# Antibody Fv design against a cupin barrel protein

The target was a Cupin 2 barrel domain-containing protein from Fimbriimonas ginsengisoli, possibly just one domain of it. The site spanned several strands, adjoining loops and the end of the chain.

Target sequence: MTLLVWRPSEGIAEHVNEEMDVLVVGFAGEGLISIDDENHSVNAGQAILIPKGSKRSILALDGGFSHLNVHQRRKRLMPGLGTDSWKNRVLP

Starting Fv: VH: QVQLQQSGPELVRPGASVKMSCKASGYNPTYSLMHWVKQRPGQALEWIGMILFKNGAKTLNQKFRGKATLNVDKSSNTAYMQLSSLTSEDSAVYYCARKKSGAFYWGQGTTLTVSS VL: DIQMTQSPASLSASVGETVTITCRASENVGGHLTWYQQKQGKSPQLLVYNADNLGEGVPSRFSGSGSGTQFSLKINSLQPEDFGGYFCQHNDGLPTTFGGGTKLEVK

Structure prediction before any mutation:
């Protein structure tokens, strides 16, 4: 797990991670997360799964953005849920 | 101090297009999202989409793809929404809103009437 | 999409009464629920954000509660200016969706 705290305008430039899925968990502020050119807003208390091989970036909006990155091997995250239900979805 | 000033009411014919504006003042909107919402009487409000002032990055509600187009002019702090192929179902009050701390703060609304 | 079901659709009450309006979400939205007041012909005004935090300048007779799928707005000791429309919104992902509204009328 990696803790990241960004001031407005800061973030992670566009890149691809070929190796691991990344779960981004927000705990303060708001971030705009791009996944394969689709834009998602992630706020405190929300999470989004970024599949390996996707093009992604993170931009902190006004108010900044604080989040955790959890890297994981490709496998089911929750019993009984299909992986497609998590793709590009902001989670509670 | 913070204001979202929307363009005036529009009366248009079916099949036409309309472009409405939302000017942000009293804060720096560069790293803020502008949201758009449709309100018809007797129906729940509908979120249309959002757009970032910095670079125009946007997300539209699937229901409004092909209907709504969002743009920004960062130099004038103004967001725009264009509605195309208008029908009577597009008659509504349209709001722009900024989001802060999980809440929307709304402009005064633009009334669109589509009438033959 | 997360569906917001708001009840009641209309409510009659007298000044000084206490009323409660509810919203149900079809999926867990955590605490990401906002309440607005909307007077006829006016834009919505924030009442409660993140389920239970009062907006700036909102009278303490308003309160919000709930989490997950069940949320309530309570108005203690109604004042004449409290009559009008009320609706909820979830902010737990996109699209954000809204309750159908409650019209609060003077009895």
């Amino acid at each position: 797990m990696t803790l990241l705290v960004w001031r407005p305008s800061e973030g992670i430039a566009e890149h691809v991670n070929e190796e691991m899925d990344v779960l981004v968990v927000g705990f303060a502020g708001e971030g705009l997360i791009s996944i394969d050119d689709e834009n998602h807003s992630v706020n405190a208390g929300q999470a989004i799964l970024i599949p390996k091989g996707s093009k992604r970036s993170i931009l902190a909006l006004d108010g900044g953005f604080s989040h955790l990155n959890v890297h994981q091997r490709r496998k089911r995250l929750m019993p009984g849920l299909g992986t497609d239900s998590w793709k590009n979805r902001v989670l509670p | 101090q913070v204001q979202l000033q929307q363009s005036g009411p529009e009366l248009v014919r079916p099949g036409a297009s309309v472009k409405m504006s939302c000017k942000a003042s009293g804060y720096n909107p560069t790293y803020s999202l502008m949201h758009w919402v449709k309100q018809r009487p007797g129906q729940a409000l509908e979120w249309i989409g959002m757009i970032l002032f910095k670079n125009g990055a946007k997300t539209l509600n699937q229901k409004f793809r092909g209907k709504a187009t969002l743009n920004v002019d960062k130099s004038s702090n103004t967001a725009y929404m264009q509605l195309s192929s208008l029908t009577s179902e597009d008659s509504a009050v349209y709001y722009c809103a900024r989001k802060k701390s999980g809440a929307f703060y709304w402009g005064q609304g633009t009334t669109l009437t589509v009438s033959s | 999409d997360i569906q917001m079901t708001q009840s009641p659709a209309s409510l009659s009450a007298s000044v000084g009464e206490t009323v409660t309006i509810t919203c149900r979400a079809s999926e867990n939205v955590g605490g990401h629920l906002t309440w607005y007041q909307q007077k006829q012909g006016k834009s919505p005004q924030l009442l409660v954000y993140n389920a239970d935090n009062l907006g700036e300048g909102v009278p303490s007779r308003f309160s919000g509660s709930g989490s997950g799928t069940q949320f309530s707005l309570k108005i203690n000791s109604l004042q004449p200016e409290d009559f009008g429309g009320y609706f909820c919104q979830h902010n737990d992902g996109l699209p954000t969706t809204f309750g159908g509204g409650t019209k609060l009328e003077v009895k």

Numbering is sequential along each chain, with binder residues marked VH or VL. All structures and outcomes here came from model predictions, not experiments. Each round was compared with the parent sequence, the best design up to that point.

## The heavy-chain edge

Round 1 made the swap VH A57Y in CDR-H2, where alanine grazed target L32 and N39. The predicted interaction suffered badly. The variant had no reliable pose, perhaps because the ring was too large for the space.

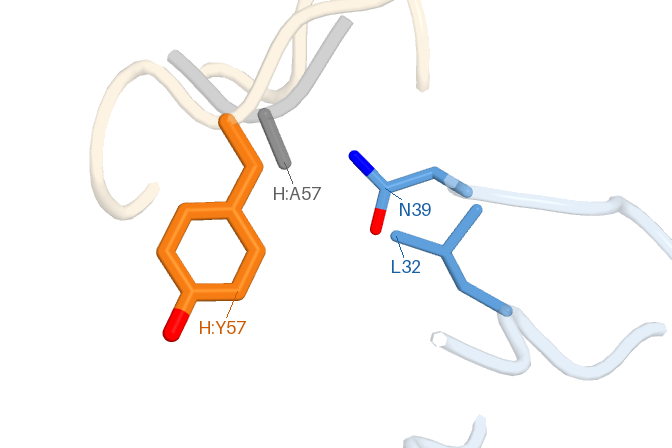
VH A57Y near target L32 and N39, with the old side chain gray, the new one orange and target residues blue. In every panel, a dashed line is a polar contact in that particular model; the description keeps to bonds found in a majority of the models.

Round 2 tried VH N28D in CDR-H1, where asparagine only brushed target D62. Predicted affinity improved, and the swap was kept. Aspartate also just brushed D62, while VL H32 traded packing on target G45 for a hydrogen bond to the target A44 backbone. The local contacts did not explain the gain.

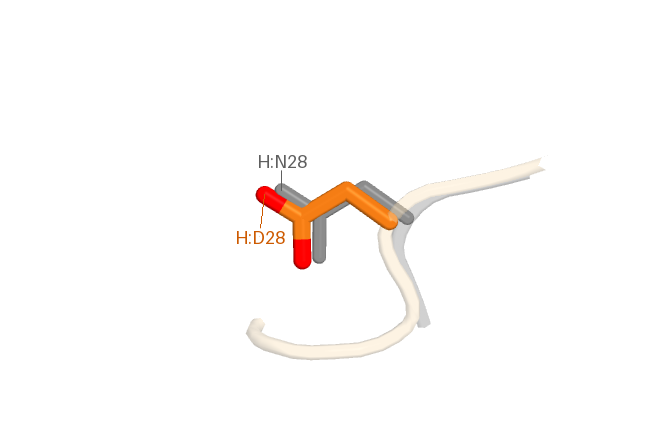
VH N28D, with no target residue close enough to draw.

## The light-chain loops

Round 3 tested VL L94D in CDR-L3, where leucine had no lasting target contact. The binding prediction came out ahead, and the swap joined the parent sequence. Aspartate lightly touched target H40 and V90. A polar group may have suited this spot better than an unpartnered leucine.

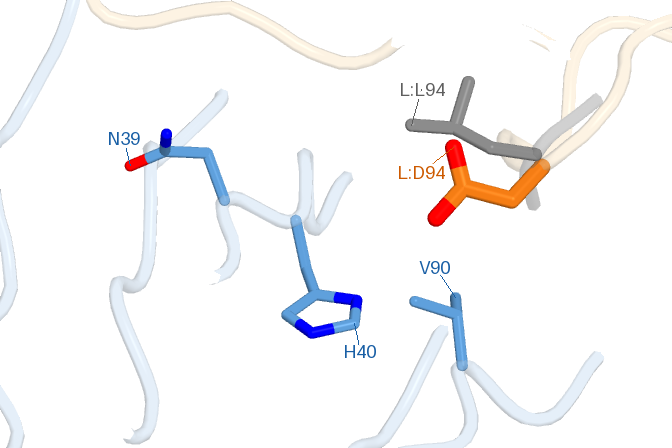
VL L94D near target N39, H40 and V90.

Round 4 combined VL G31N + H32Q + D92L. In CDR-L1, G31 had no stable contact and H32 bonded to the target A44 backbone, while D92 in CDR-L3 rested on target Q46. The modelled binding outlook was positive, and all three were carried forward.

VL N31 stayed clear of the target, but VL Q32 packed and hydrogen-bonded with target Q46. VL L92 lay against target Q46, V90, L91 and P92, and VL E27 regained a salt bridge with target R89. Leucine plausibly suited this largely nonpolar patch, though no swap could be credited individually.

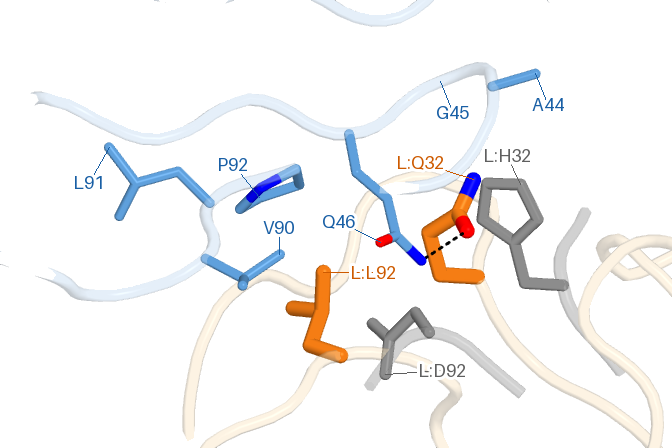
VL D92L and H32Q with target A44, G45, Q46, V90, L91 and P92.

## Packing across both chains

Round 5 made VH Y31H in CDR-H1. Tyrosine packed against target S9, L59 and L61, with a backbone-to-backbone hydrogen bond to D62. The model suggested lower affinity than before. Histidine kept everything but the L59 contact, and VH K99 gained a hydrogen bond to target N43. The smaller, more polar ring probably covered the leucines less well.

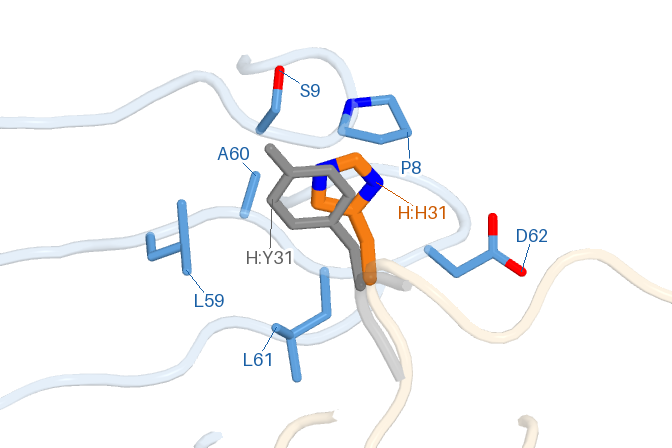
VH Y31H with target S9, L59, L61 and D62.

Round 6 put VL L92F where leucine contacted target Q46, V90, L91 and P92. Predicted affinity fell. Phenylalanine kept the nonpolar partners, but both it and VL Q32 stopped packing on Q46. Shape therefore seemed to matter alongside hydrophobicity.

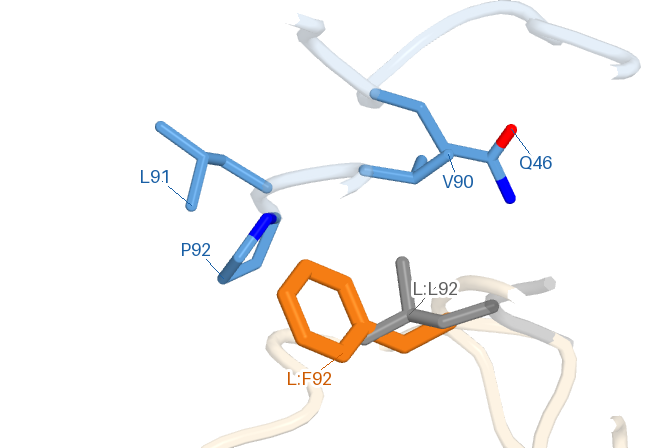
VL L92F with target Q46, V90, L91 and P92.

Round 7 tried VH M50S in CDR-H2, where methionine lay against target H40 and S41. The computed interaction suffered heavily. Serine made no lasting contact, and the pose shifted. VH K99 gained a bond to target N43, but VH L33 left target L32, VL E27 lost its salt bridge and VL Q32 lost its hydrogen bond. Methionine's bulk probably helped seat the whole Fv.

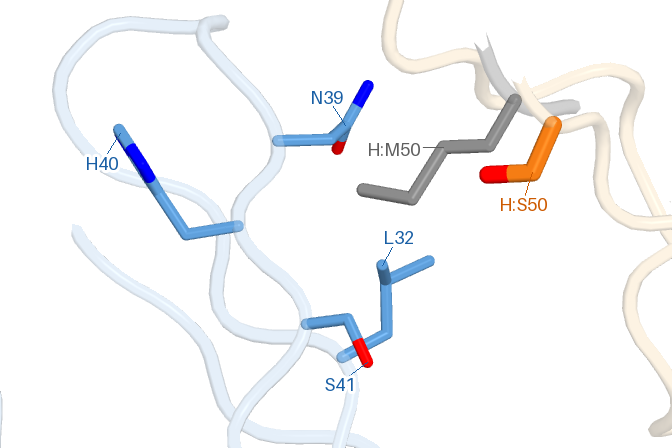
VH M50S near target L32, N39, H40 and S41.

Round 8 combined VH L52V + VH K99P + VL L92F. L52 grazed target L32, L59 and L61; K99, in CDR-H3, formed a salt bridge with target E30 and a hydrogen bond with S41; and VL L92 covered its nonpolar patch. Predicted affinity worsened sharply, and no dependable pose emerged. Proline may have distorted CDR-H3, but the swaps' shares could not be separated.

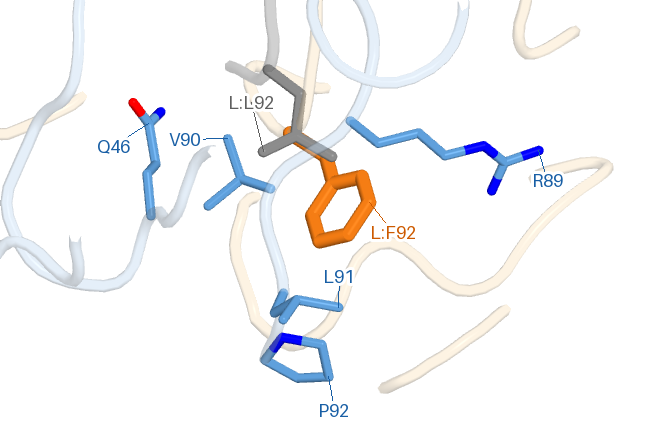
VL L92F with target Q46, R89, V90, L91 and P92.

## CDR-H1 and the target's leucines

Round 9 tested VH L33N, replacing a leucine packed against target L32 and L61. The binding prediction was far weaker than for the parent sequence. The model could not place the variant with confidence, probably because a polar amide made a poor partner for two leucines.

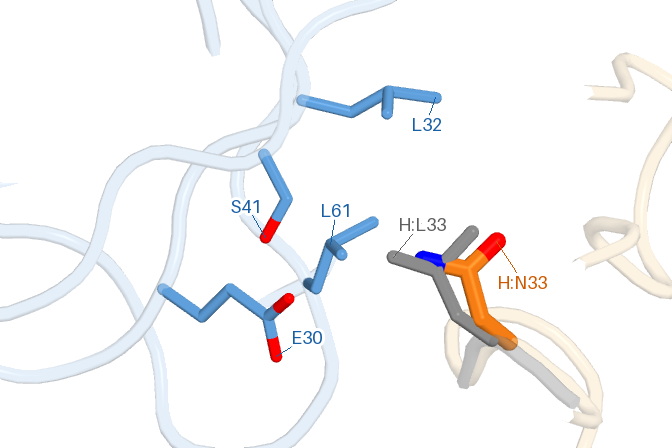
VH L33N near target E30, L32, S41 and L61.

Round 10 tried VH L33D at the same contact with target L32 and L61. The modelled outlook was strongly negative, again without a trustworthy pose. Burying a charge is costly, but neutral asparagine had also fared badly, so lost hydrophobic packing was the likelier shared cause.

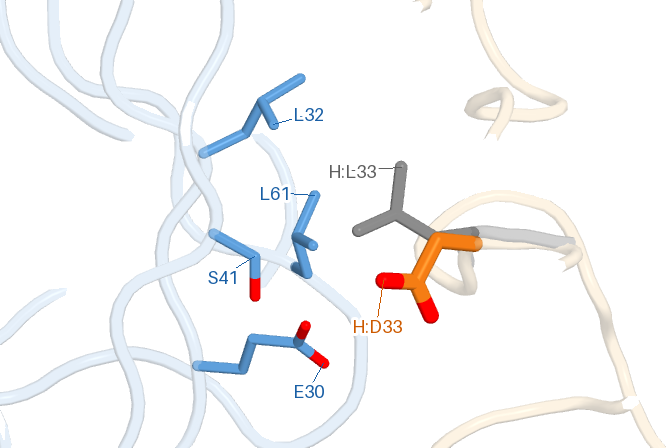
VH L33D, overlaid on the parent's pose, near target E30, L32, S41 and L61.

Round 11 made VH Y31Q, replacing the ring that lay on target S9, L59 and L61. The model put affinity below that of the parent sequence. Glutamine kept S9, L61 and the backbone bond, and added packing on D62. Like histidine, it missed L59, suggesting that this contact mattered.

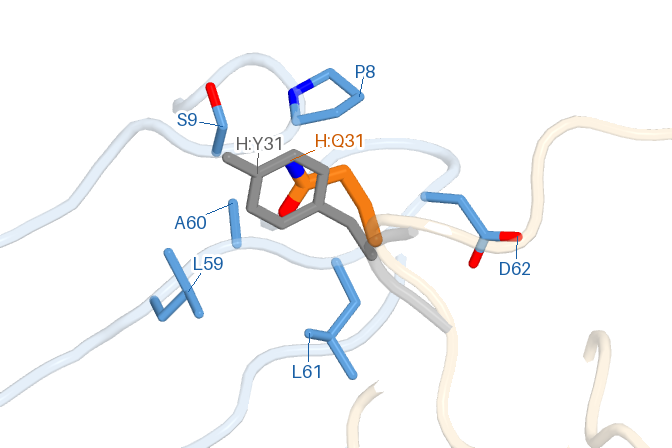
VH Y31Q with target S9, L59, L61 and D62.

Round 12 combined VH Y31W + VH K58L + VL D94N. Y31 covered target S9, L59 and L61, K58 made a backbone hydrogen bond to target N39, and D94 had no persistent contact in this parent. Predicted affinity held about level, so the parent sequence stayed.

Tryptophan kept tyrosine's contacts and added packing on target D62, while VH L58 retained the N39 bond. VL N94 packed on target V90 and bonded to its backbone. Each swap may have been tolerated, or their effects may have cancelled.

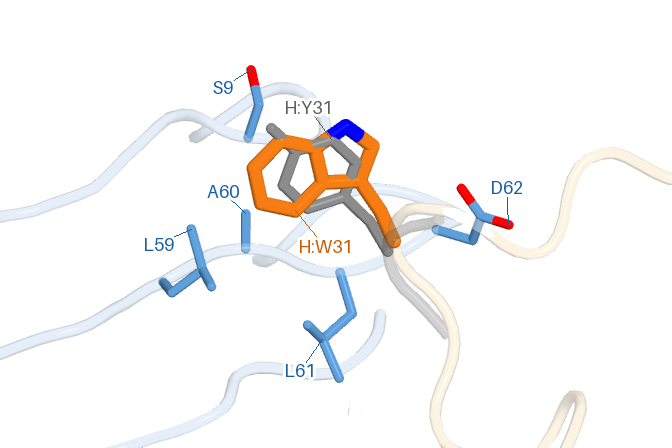
VH Y31W with target S9, L59, A60, L61 and D62.

## CDR-H3 and the surrounding loops

Round 13 tested VH K99Y, replacing the lysine paired with target E30 and S41. The predicted interaction suffered. Tyrosine packed on target E30 and N43 and hydrogen-bonded to N43. Its rigid ring may have fitted this spot poorly.

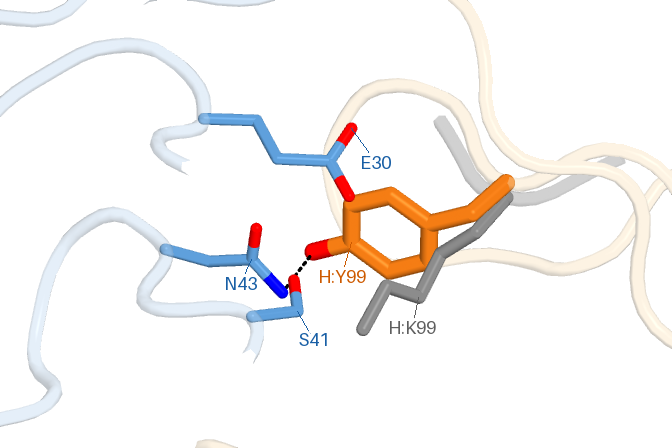
VH K99Y with target E30, S41 and N43.

Round 14 combined VH A57V + VH T59Y + VL L92R. A57 brushed target L32 and N39, T59 bonded to the N39 backbone, and VL L92 packed on target Q46, V90, L91 and P92. Computed affinity worsened greatly.

VH V57 packed on N39, but VH Y59 merely grazed it. VL R92 made a backbone bond to Q46, packed only on P92 and brought positive charge close to target R89. Repulsion, reduced packing and the lost threonine bond could all have contributed.

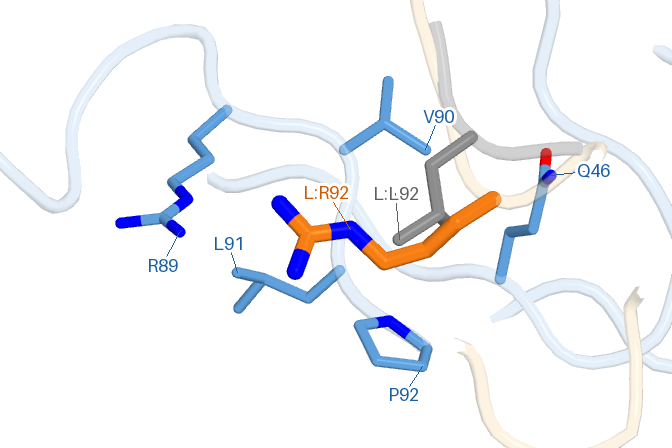
VL L92R with target Q46, R89, V90, L91 and P92.

Round 15 combined VL V29M + Q32A + L92T. V29 brushed target P92, Q32 packed and bonded with target Q46, and L92 spanned Q46 and the nonpolar patch. The binding prediction weakened.

VL M29 and A32 made no stable contacts, and VL T92 only skimmed Q46. VH L33 also lost target L32, and VH K99 its salt bridge. The light chain's grip had probably loosened, though no single swap could be blamed.

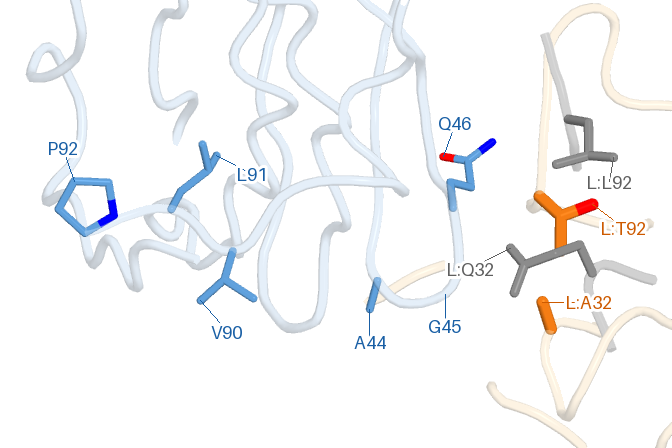
VL L92T and Q32A with target A44, G45, Q46, V90, L91 and P92.

Round 16 tried VL G93L in CDR-L3, where glycine lightly touched target V90. The predicted outlook was strongly negative. The new leucine grazed target Q46, and VL L92 gained a backbone bond to it, but VL Q32 lost both its Q46 contacts and VL E27 its salt bridge. The loop may have needed glycine's small size or flexibility.

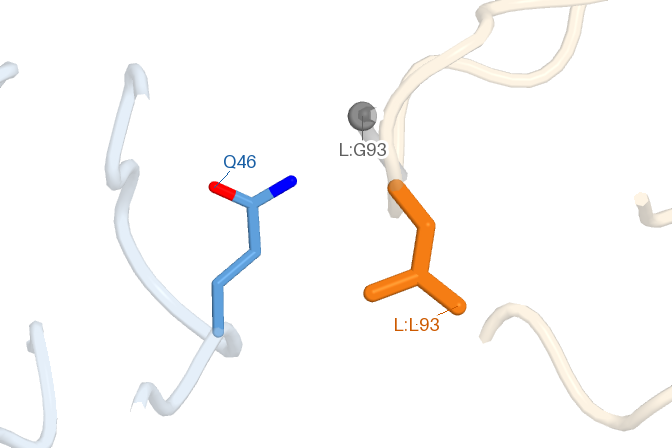
VL G93L beside target Q46.

Round 17 made VH K99L, again replacing the partner of target E30 and S41. The model left affinity about where it was, and lysine was retained. Leucine only brushed target E30 and N43, while VL D94 gained a hydrogen bond to target H40 and VL L92 lost target V90. The salt bridge thus appeared dispensable, so its loss alone was unlikely to explain the tyrosine result.

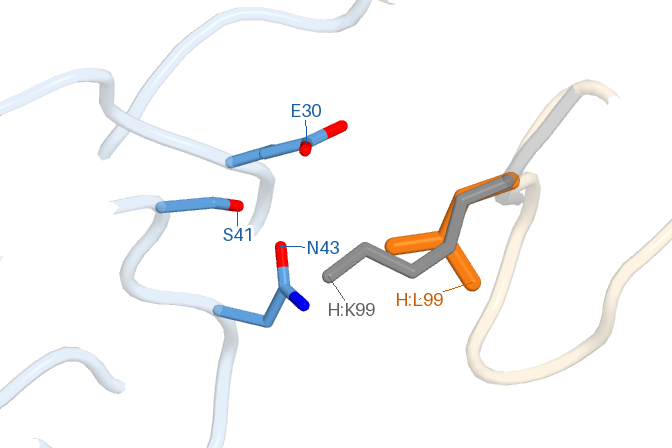
VH K99L near target E30, S41 and N43.

## The interface as a whole

The best design came from round 4 and carried VH N28D + VL G31N + VL H32Q + VL D92L + VL L94D. Its predicted binding was far better than that of the starting Fv, and its interface was modelled with confidence.

Final Fv: VH: QVQLQQSGPELVRPGASVKMSCKASGYDPTYSLMHWVKQRPGQALEWIGMILFKNGAKTLNQKFRGKATLNVDKSSNTAYMQLSSLTSEDSAVYYCARKKSGAFYWGQGTTLTVSS VL: DIQMTQSPASLSASVGETVTITCRASENVGNQLTWYQQKQGKSPQLLVYNADNLGEGVPSRFSGSGSGTQFSLKINSLQPEDFGGYFCQHNLGDPTTFGGGTKLEVK

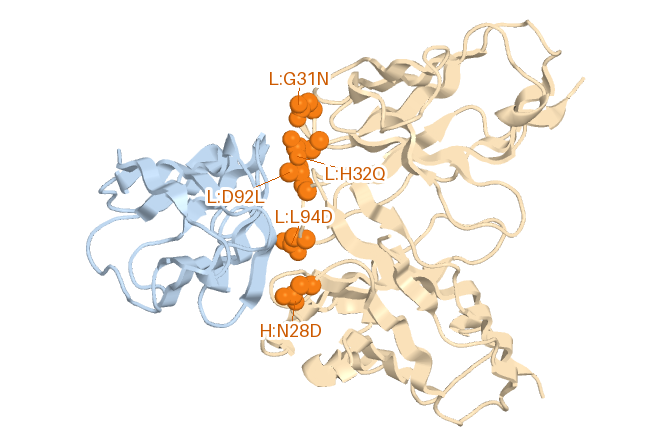
The whole final complex, with the target pale blue, the binder pale orange and side chains that differ from the start as orange spheres.

The predictions favored well-fitted hydrophobic packing: a large aromatic at VH 31 reaching target L59, leucine at VH 33 against target L32 and L61, and methionine at VH 50 over target H40 and S41. At VL 92 they preferred leucine to phenylalanine for covering target Q46, V90, L91 and P92.

The favored design also paired VL Q32 and the VL N91 backbone with target Q46, VL E27 with target R89, and VH T59 and the VH K58 backbone with target N39. VH 99 accepted lysine or leucine, and aspartate was preferred at VH 28 and VL 94 despite little direct contact.

The predictions argued against polar replacements at VH 31, 33 and 50, tyrosine at VH 57 or 99, and leucine in place of VL G93. Positive charge beside target R89 also looked unfavorable, though it was tested only in combination.